# Mutating a minibinder against a thioredoxin family protein

An arginine sits in a loop of the target, a thioredoxin family protein from Nocardioides humi, placing a positive charge just ahead of a largely hydrophobic strand. The binder is a 74-residue minibinder, and each mutant is made from the best design so far and compared with it. All structures and binding outcomes here are computed, not measured.

Target sequence: MSRGVRSATDRDFADLVLGAATPVLVCFHRGAPAADELDVLARDLPWLTCVRIDMDRWPRTAASYRVTEAPTLVLFQRGAPVLTLAAGQQPTLVRRTVEALAPRP

Starting binder: SDAAKIKSPKAPLRNPKGRPAVLTFDLTDKEIIRKIAAFLRYLKAEGYEQTFELDTGEIVTYDEMMRILDELLA

The two are predicted to dock like this:
Amino acid sequence: MSRGVRSATDRDFADLVLGAATPVLVCFHRGAPAADELDVLARDLPWLTCVRIDMDRWPRTAASYRVTEAPTLVLFQRGAPVLTLAAGQQPTLVRRTVEALAPRP
Amino acid sequence: SDAAKIKSPKAPLRNPKGRPAVLTFDLTDKEIIRKIAAFLRYLKAEGYEQTFELDTGEIVTYDEMMRILDELLA
Repeated sequence: MSRGVRSATDRDFADLVLGAATPVLVCFHRGAPAADELDVLARDLPWLTCVRIDMDRWPRTAASYRVTEAPTLVLFQRGAPVLTLAAGQQPTLVRRTVEALAPRP
Repeated sequence: SDAAKIKSPKAPLRNPKGRPAVLTFDLTDKEIIRKIAAFLRYLKAEGYEQTFELDTGEIVTYDEMMRILDELLA
């Protein structure tokens, strides 16, 4: 089901996200994980690493990137945040944004 | 111009299909800047009305933002 979507913590975020050789899409979420969109992206875009992190359990990472709303998507490339999509985005905009900024290599 | 000091502009997008969006860009890498420029042209063609808030708080238009991106790529 969540093939390719990893769950991060404050302790392993740097290794999973900043150390990745591929683009990483991170979903900062609270409460119940409603990441059907993230699961679909991970399946359809195999060159993209997809990560979720619970802001309530692991608040230090969200604070470090000044993420205050959930869900918030942040695209990382080469260890740097490139783009942030705040809550309320249409699924088609999310997908098009990711495809534009993290295209197949 | 001081385009080089602009690093994390915000774009509250007026989606013609009704739901607002906010994009924040990292403009420190020229390859990423080229991709962002191409993506903003795509959004313009799709009918998104775009204005941008710079790190300075200044609000700029699409044309002004594209000029800033061109200066950063120069």

## D29L

D29L weakens predicted binding. It replaces a charge in a binder loop with a hydrophobic side chain. Neither the starting design nor the mutant docks reliably, so contacts cannot explain the result.

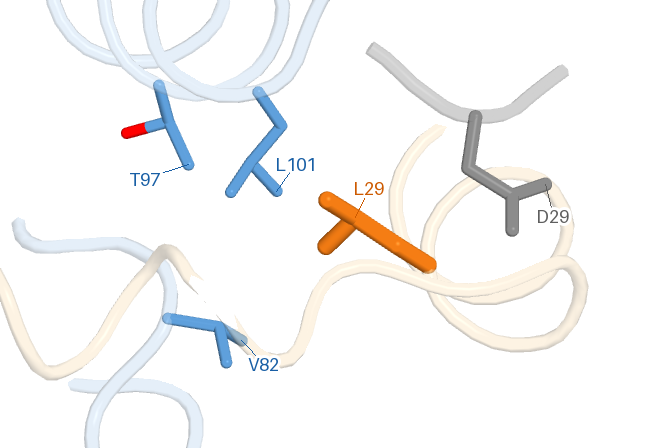
D29L near target Val82, Thr97 and Leu101, with the old binder overlaid on the new pose (old side chain gray, new orange, target residues blue). Dashes in these pictures mark polar contacts in a single prediction; the description keeps to bonds found in a majority of the models.

## L23Q

When L23Q is introduced into the starting design, predicted binding is weakened. A polar amide replaces leucine on the binder's second strand, and the binder's placement remains uncertain.

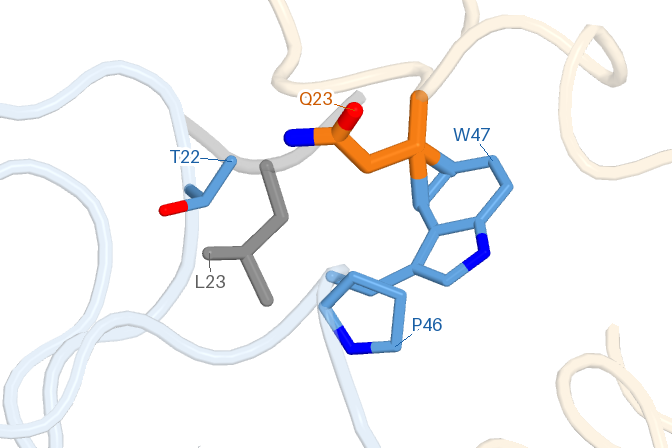
L23Q near target Thr22, Pro46 and Trp47, with the old binder overlaid on the new pose.

## F39H

The modelled grip of the F39H mutant loosens. Histidine keeps a ring on the binder's first helix and adds hydrogen-bonding groups, but no dependable interface emerges.

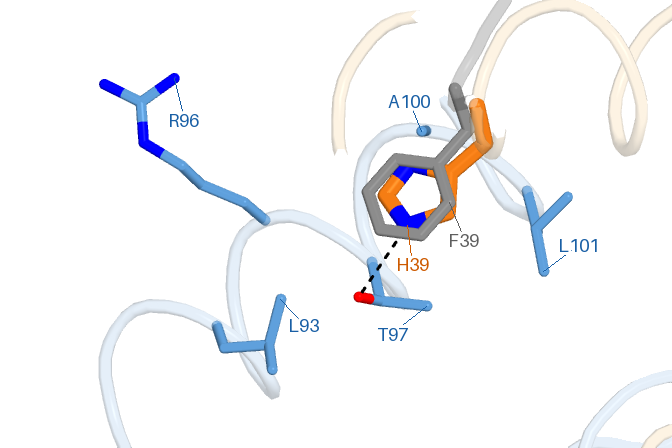
F39H near target Arg96, Thr97 and Ala100.

## F25L/I32Y/Y42W

F25L/I32Y/Y42W weakens computed binding. The binder loses a ring on its second strand and gains bulk at two helix positions. Without a settled pose, no contact can be blamed.

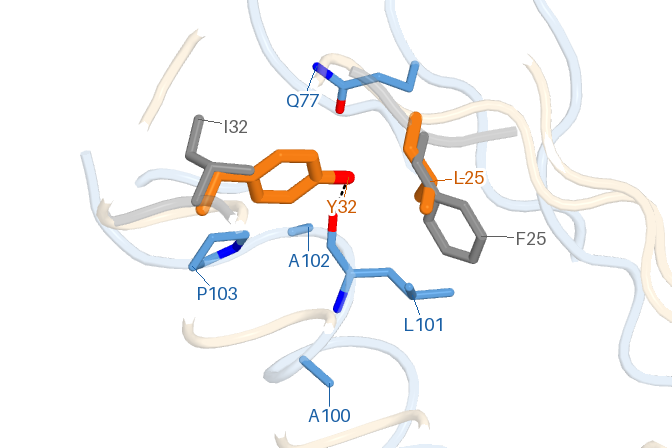
I32Y and F25L near target Gln77, Leu101 and Pro103, with the old binder overlaid on the new pose.

## V22A/L23H/E31K

With V22A/L23H/E31K introduced, binding is predicted to weaken. The binder's second strand becomes less hydrophobic and a helix charge reverses, while docking stays unresolved.

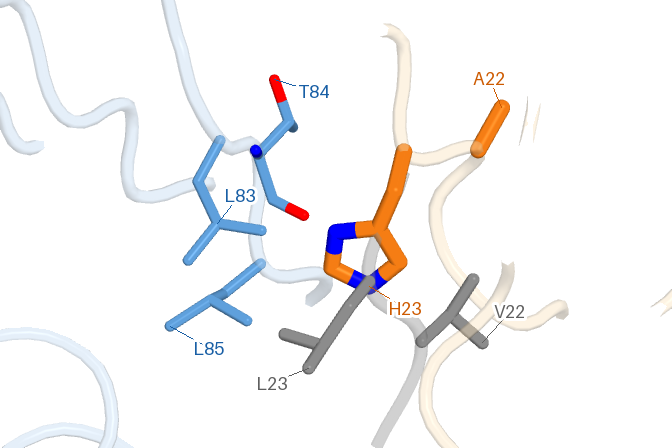
L23H and V22A near target Leu83, Thr84 and Leu85, with the old binder overlaid on the new pose.

## K17Y

The predicted grip of the K17Y mutant loosens. An aromatic ring replaces a flexible, charged side chain in a binder loop, with no trustworthy contacts to interpret.

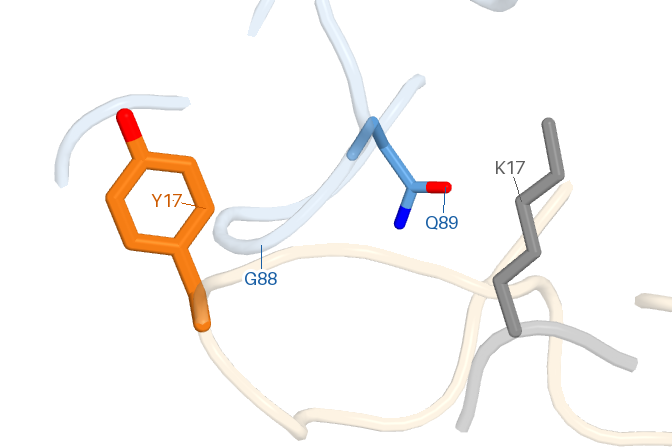
K17Y near target Gly88 and Gln89, with the old binder overlaid on the new pose.

## F25L/D26E/L43Y

F25L/D26E/L43Y weakens modelled binding. On the binder's strand, a hydrophobic residue shrinks and an acid lengthens, while its helix gains a ring. The pose is again uncertain, and the starting design remains the best so far.

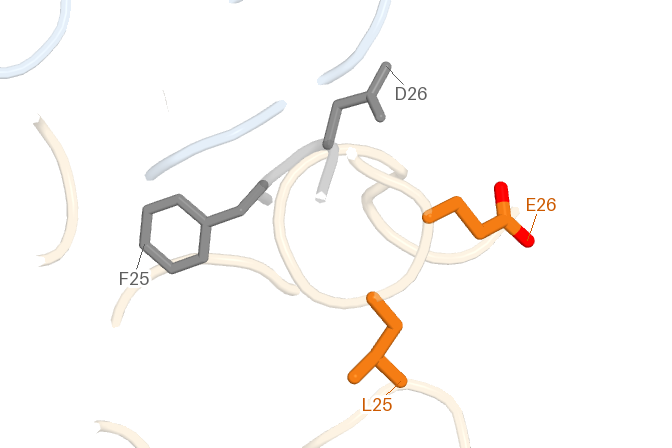
F25L and D26E, with the old binder overlaid on the new pose and no target residue close enough to draw.

## P9A/R19E/F39H

When P9A/R19E/F39H is introduced, predicted binding improves greatly, and all three mutations are carried forward. The binder now takes a defined position. Its His39 rests against Arg96, Thr97 and Ala100 of a target helix and hydrogen-bonds to Thr97. Binder Glu19, on the second strand, hydrogen-bonds to target Gln90, while Ala9, on the first, makes no lasting contact.

Histidine plausibly suits this patch because it can both pack and pair with a hydroxyl. Yet F39H alone was unfavorable, so the gain depends on at least one of its companions, and no single mutation earns the credit.

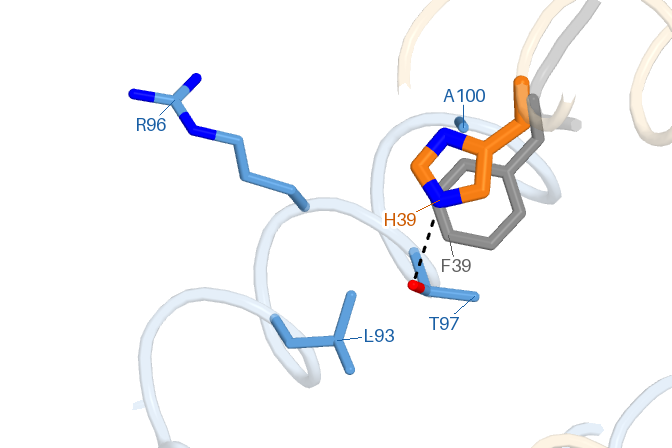
F39H with target Leu93, Arg96, Thr97 and Ala100.

## F25I

The computed grip of the F25I mutant loosens sharply. Binder Phe25 reaches from the second strand to both Leu83 on the target's strand and Leu101 on its helix. With isoleucine, the defined pose is lost. Hydrophobicity alone seems insufficient here, and the ring's reach or flat shape probably matters.

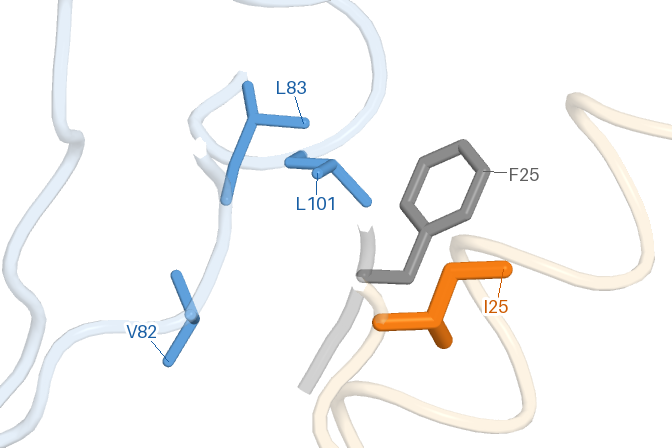
F25I with target Val82, Leu83 and Leu101.

## D26E/K35F/L43K

D26E/K35F/L43K greatly weakens predicted binding. Beforehand, binder Asp26 pairs its backbone with target Val82. On the binder's helix, Lys35 lies against target Leu101 and Pro103, and Leu43 against target Leu93. The mutant no longer docks reliably. Putting a charge beside that last leucine may be costly, but the three effects cannot be separated.

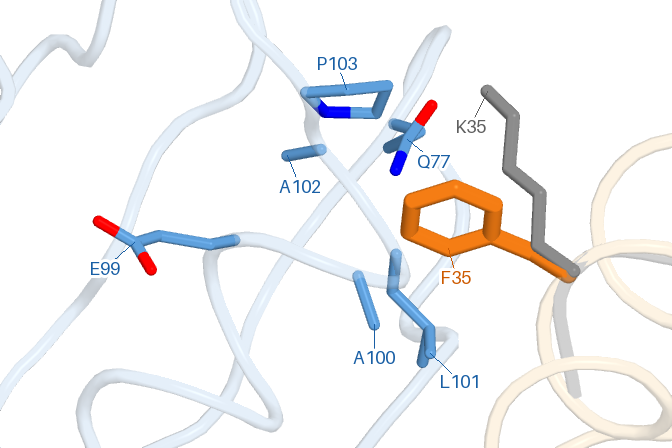
K35F near target Gln77, Leu101 and Pro103, with the mutant overlaid on the earlier pose.

## I32N

When I32N enters the best design so far, modelled binding is much weakened. Ile32, on the binder's helix, packs against target Val82. Asparagine still touches that valine and hydrogen-bonds to its backbone. Binder Lys35 also gains a hydrogen bond to the backbone of target Leu101, and binder Leu23 reaches target Thr97.

However, binder Phe25 and Ile36 both lose target Leu101, and binder Leu43 loses target Leu93. The added hydrogen bonds apparently do not repay the lost hydrophobic packing.

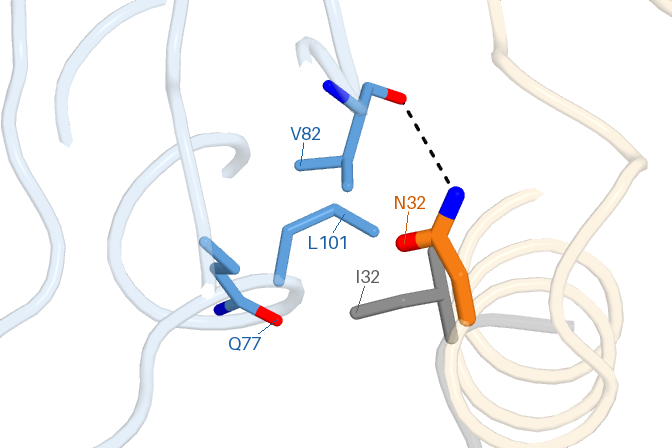
I32N with target Gln77, Val82 and Leu101.

## D29S

The predicted grip of the D29S mutant loosens greatly. Asp29, in a binder loop, forms a salt bridge with target Arg78. Neutral serine holds no steady contact, and binder Phe25 also slips off target Leu101. The charge pair probably anchors this end of the interface.

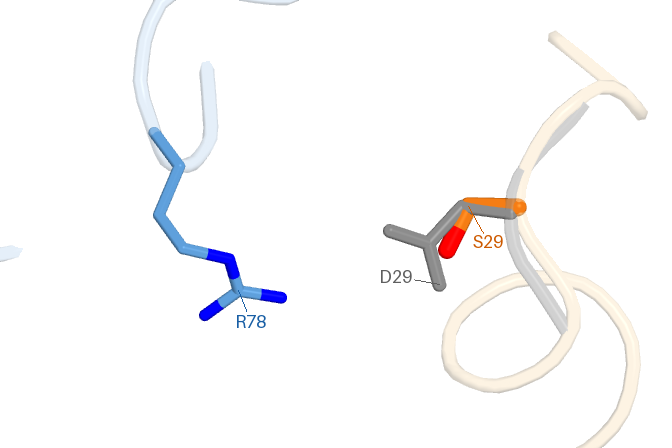
D29S with target Arg78.

## P20E

P20E strengthens predicted binding and is carried forward. Pro20, on the binder's second strand, only grazes target Gln89, whereas Glu20 makes a backbone hydrogen bond to target Gln90. Proline restricts the backbone and lacks an amide hydrogen, so removing it may matter more than adding a charge.

The gain comes even though binder Glu19 loses its hydrogen bond to target Gln90 and binder Phe25 loses target Leu101. Neither contact, then, appears essential.

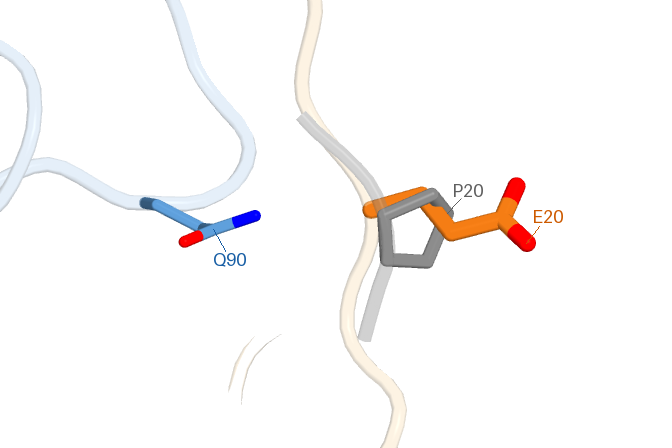
P20E with target Gln90.

## L23Q on the current design

When L23Q is introduced into the best design so far, computed binding improves, and the mutation is kept. Like leucine, binder Gln23 packs against target Leu85 and Thr97, but its amide also hydrogen-bonds to target Gln89 and Thr97. Binder Val22 gains a backbone pairing with target Ala86, while binder His39 loses touch with target Arg96.

Glutamine seems to fit a spot that is part hydrophobic and part polar. The same mutation hurt the starting design, which suggests that it pays only once the binder is positioned to give the amide partners.

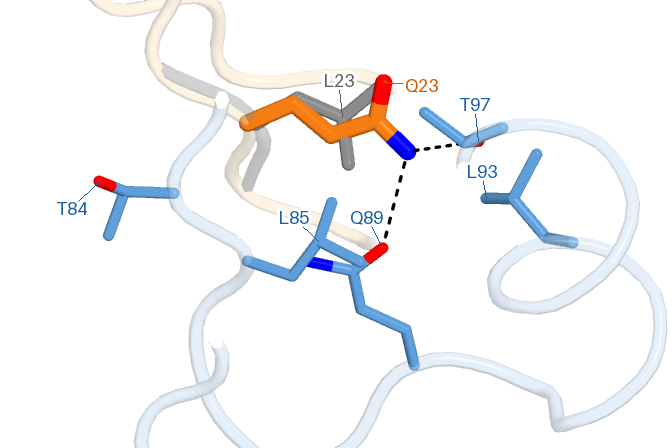
L23Q with target Leu85, Gln89 and Thr97.

## E19D

The modelled grip of the E19D mutant neither tightens nor loosens appreciably. Either acid on the binder's strand rests against target Gln90, so the difference in length seems unimportant. Glu19 stays.

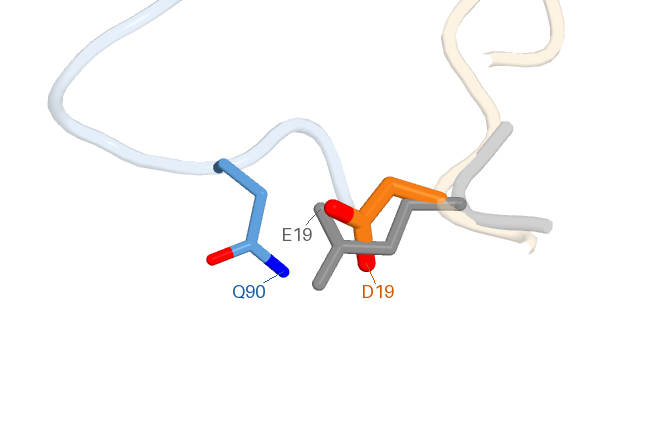
E19D with target Gln90.

## A21Y/D26F/D29E

A21Y/D26F/D29E leaves predicted binding about the same and is not kept. On the binder's strand, Ala21 touches target Gln89, and tyrosine adds target Gly88 and Leu93. Binder Phe26 keeps aspartate's packing and backbone pairing with target Val82 and adds target Pro81 and Leu83. Binder Glu29 preserves the salt bridge to target Arg78, and binder Glu19 trades packing against target Gln90 for a hydrogen bond.

The wider contact brings no net benefit, although opposing effects could be hidden within the trio.

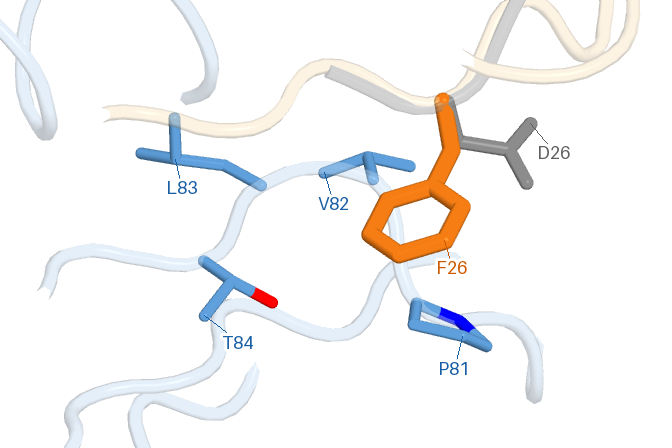
D26F with target Pro81, Val82, Leu83 and Thr84.

## F25E

With F25E introduced, predicted binding is severely weakened. Binder Phe25 lies against target Leu83, and the glutamate mutant has no reliable placement. Since hydrophobic isoleucine also fared badly, losing the ring is the likely common cause, perhaps compounded here by the charge.

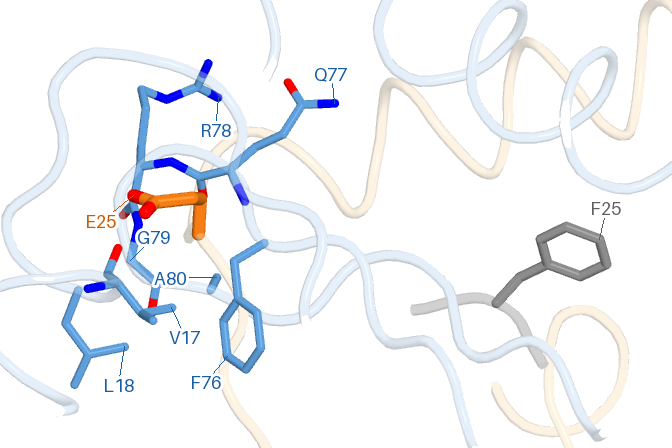
F25E near target Phe76, Gln77 and Arg78, with the mutant overlaid on the earlier pose.

## V22L

The computed grip of the V22L mutant is essentially unchanged. At this binder strand position, both residues hydrogen-bond through their backbone to target Ala86 and Gln89. Leucine adds packing against that alanine, but the backbone appears to do the work. Val22 stays.

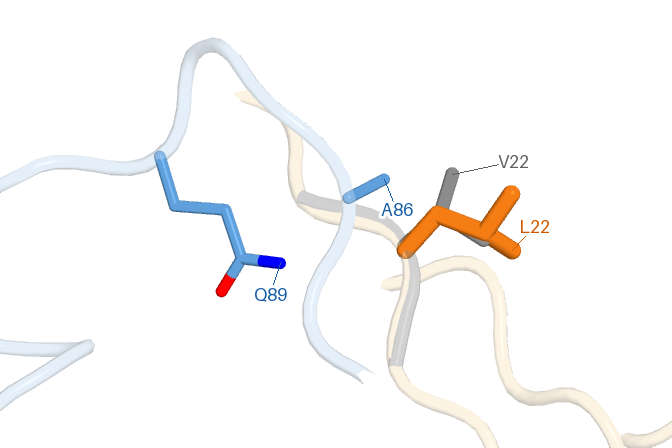
V22L with target Ala86 and Gln89.

## The resulting design

The best design overall carries P9A/R19E/P20E/L23Q/F39H. It is predicted to bind far better than the start, through a confidently modelled interface.

Final binder: SDAAKIKSAKAPLRNPKGEEAVQTFDLTDKEIIRKIAAHLRYLKAEGYEQTFELDTGEIVTYDEMMRILDELLA

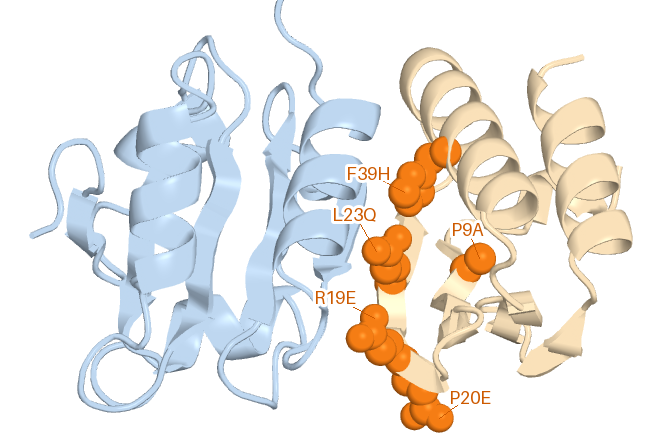
The whole final complex, with the target pale blue, the binder pale orange and side chains that differ from the start as orange spheres.

## What this target wants from a binder

The predictions favor a binder strand running along the target's strand, with binder Val22, Thr24 and Asp26 pairing backbones with target Ala86, Thr84 and Val82. That binder strand does best with phenylalanine at 25 against target Leu83, glutamine at 23 reaching target Gln89 and Thr97, and glutamate in place of proline at 20. In the following loop, they favor an acid at 29 facing target Arg78.

The binder's helix supplies the other modelled surface. Its hydrophobic Ile32 meets target Val82, its Lys35 and Ile36 meet target Leu101, and its His39 hydrogen-bonds to target Thr97, though histidine was favorable only alongside P9A/R19E. Binder Tyr42 and Tyr48 add packing against target Arg96 and Leu93.

The predictions argue against removing the binder's ring at 25, neutralizing 29 or making 32 polar. The extra bulk tried at 21, 22 and 26 adds contacts without improving expected binding.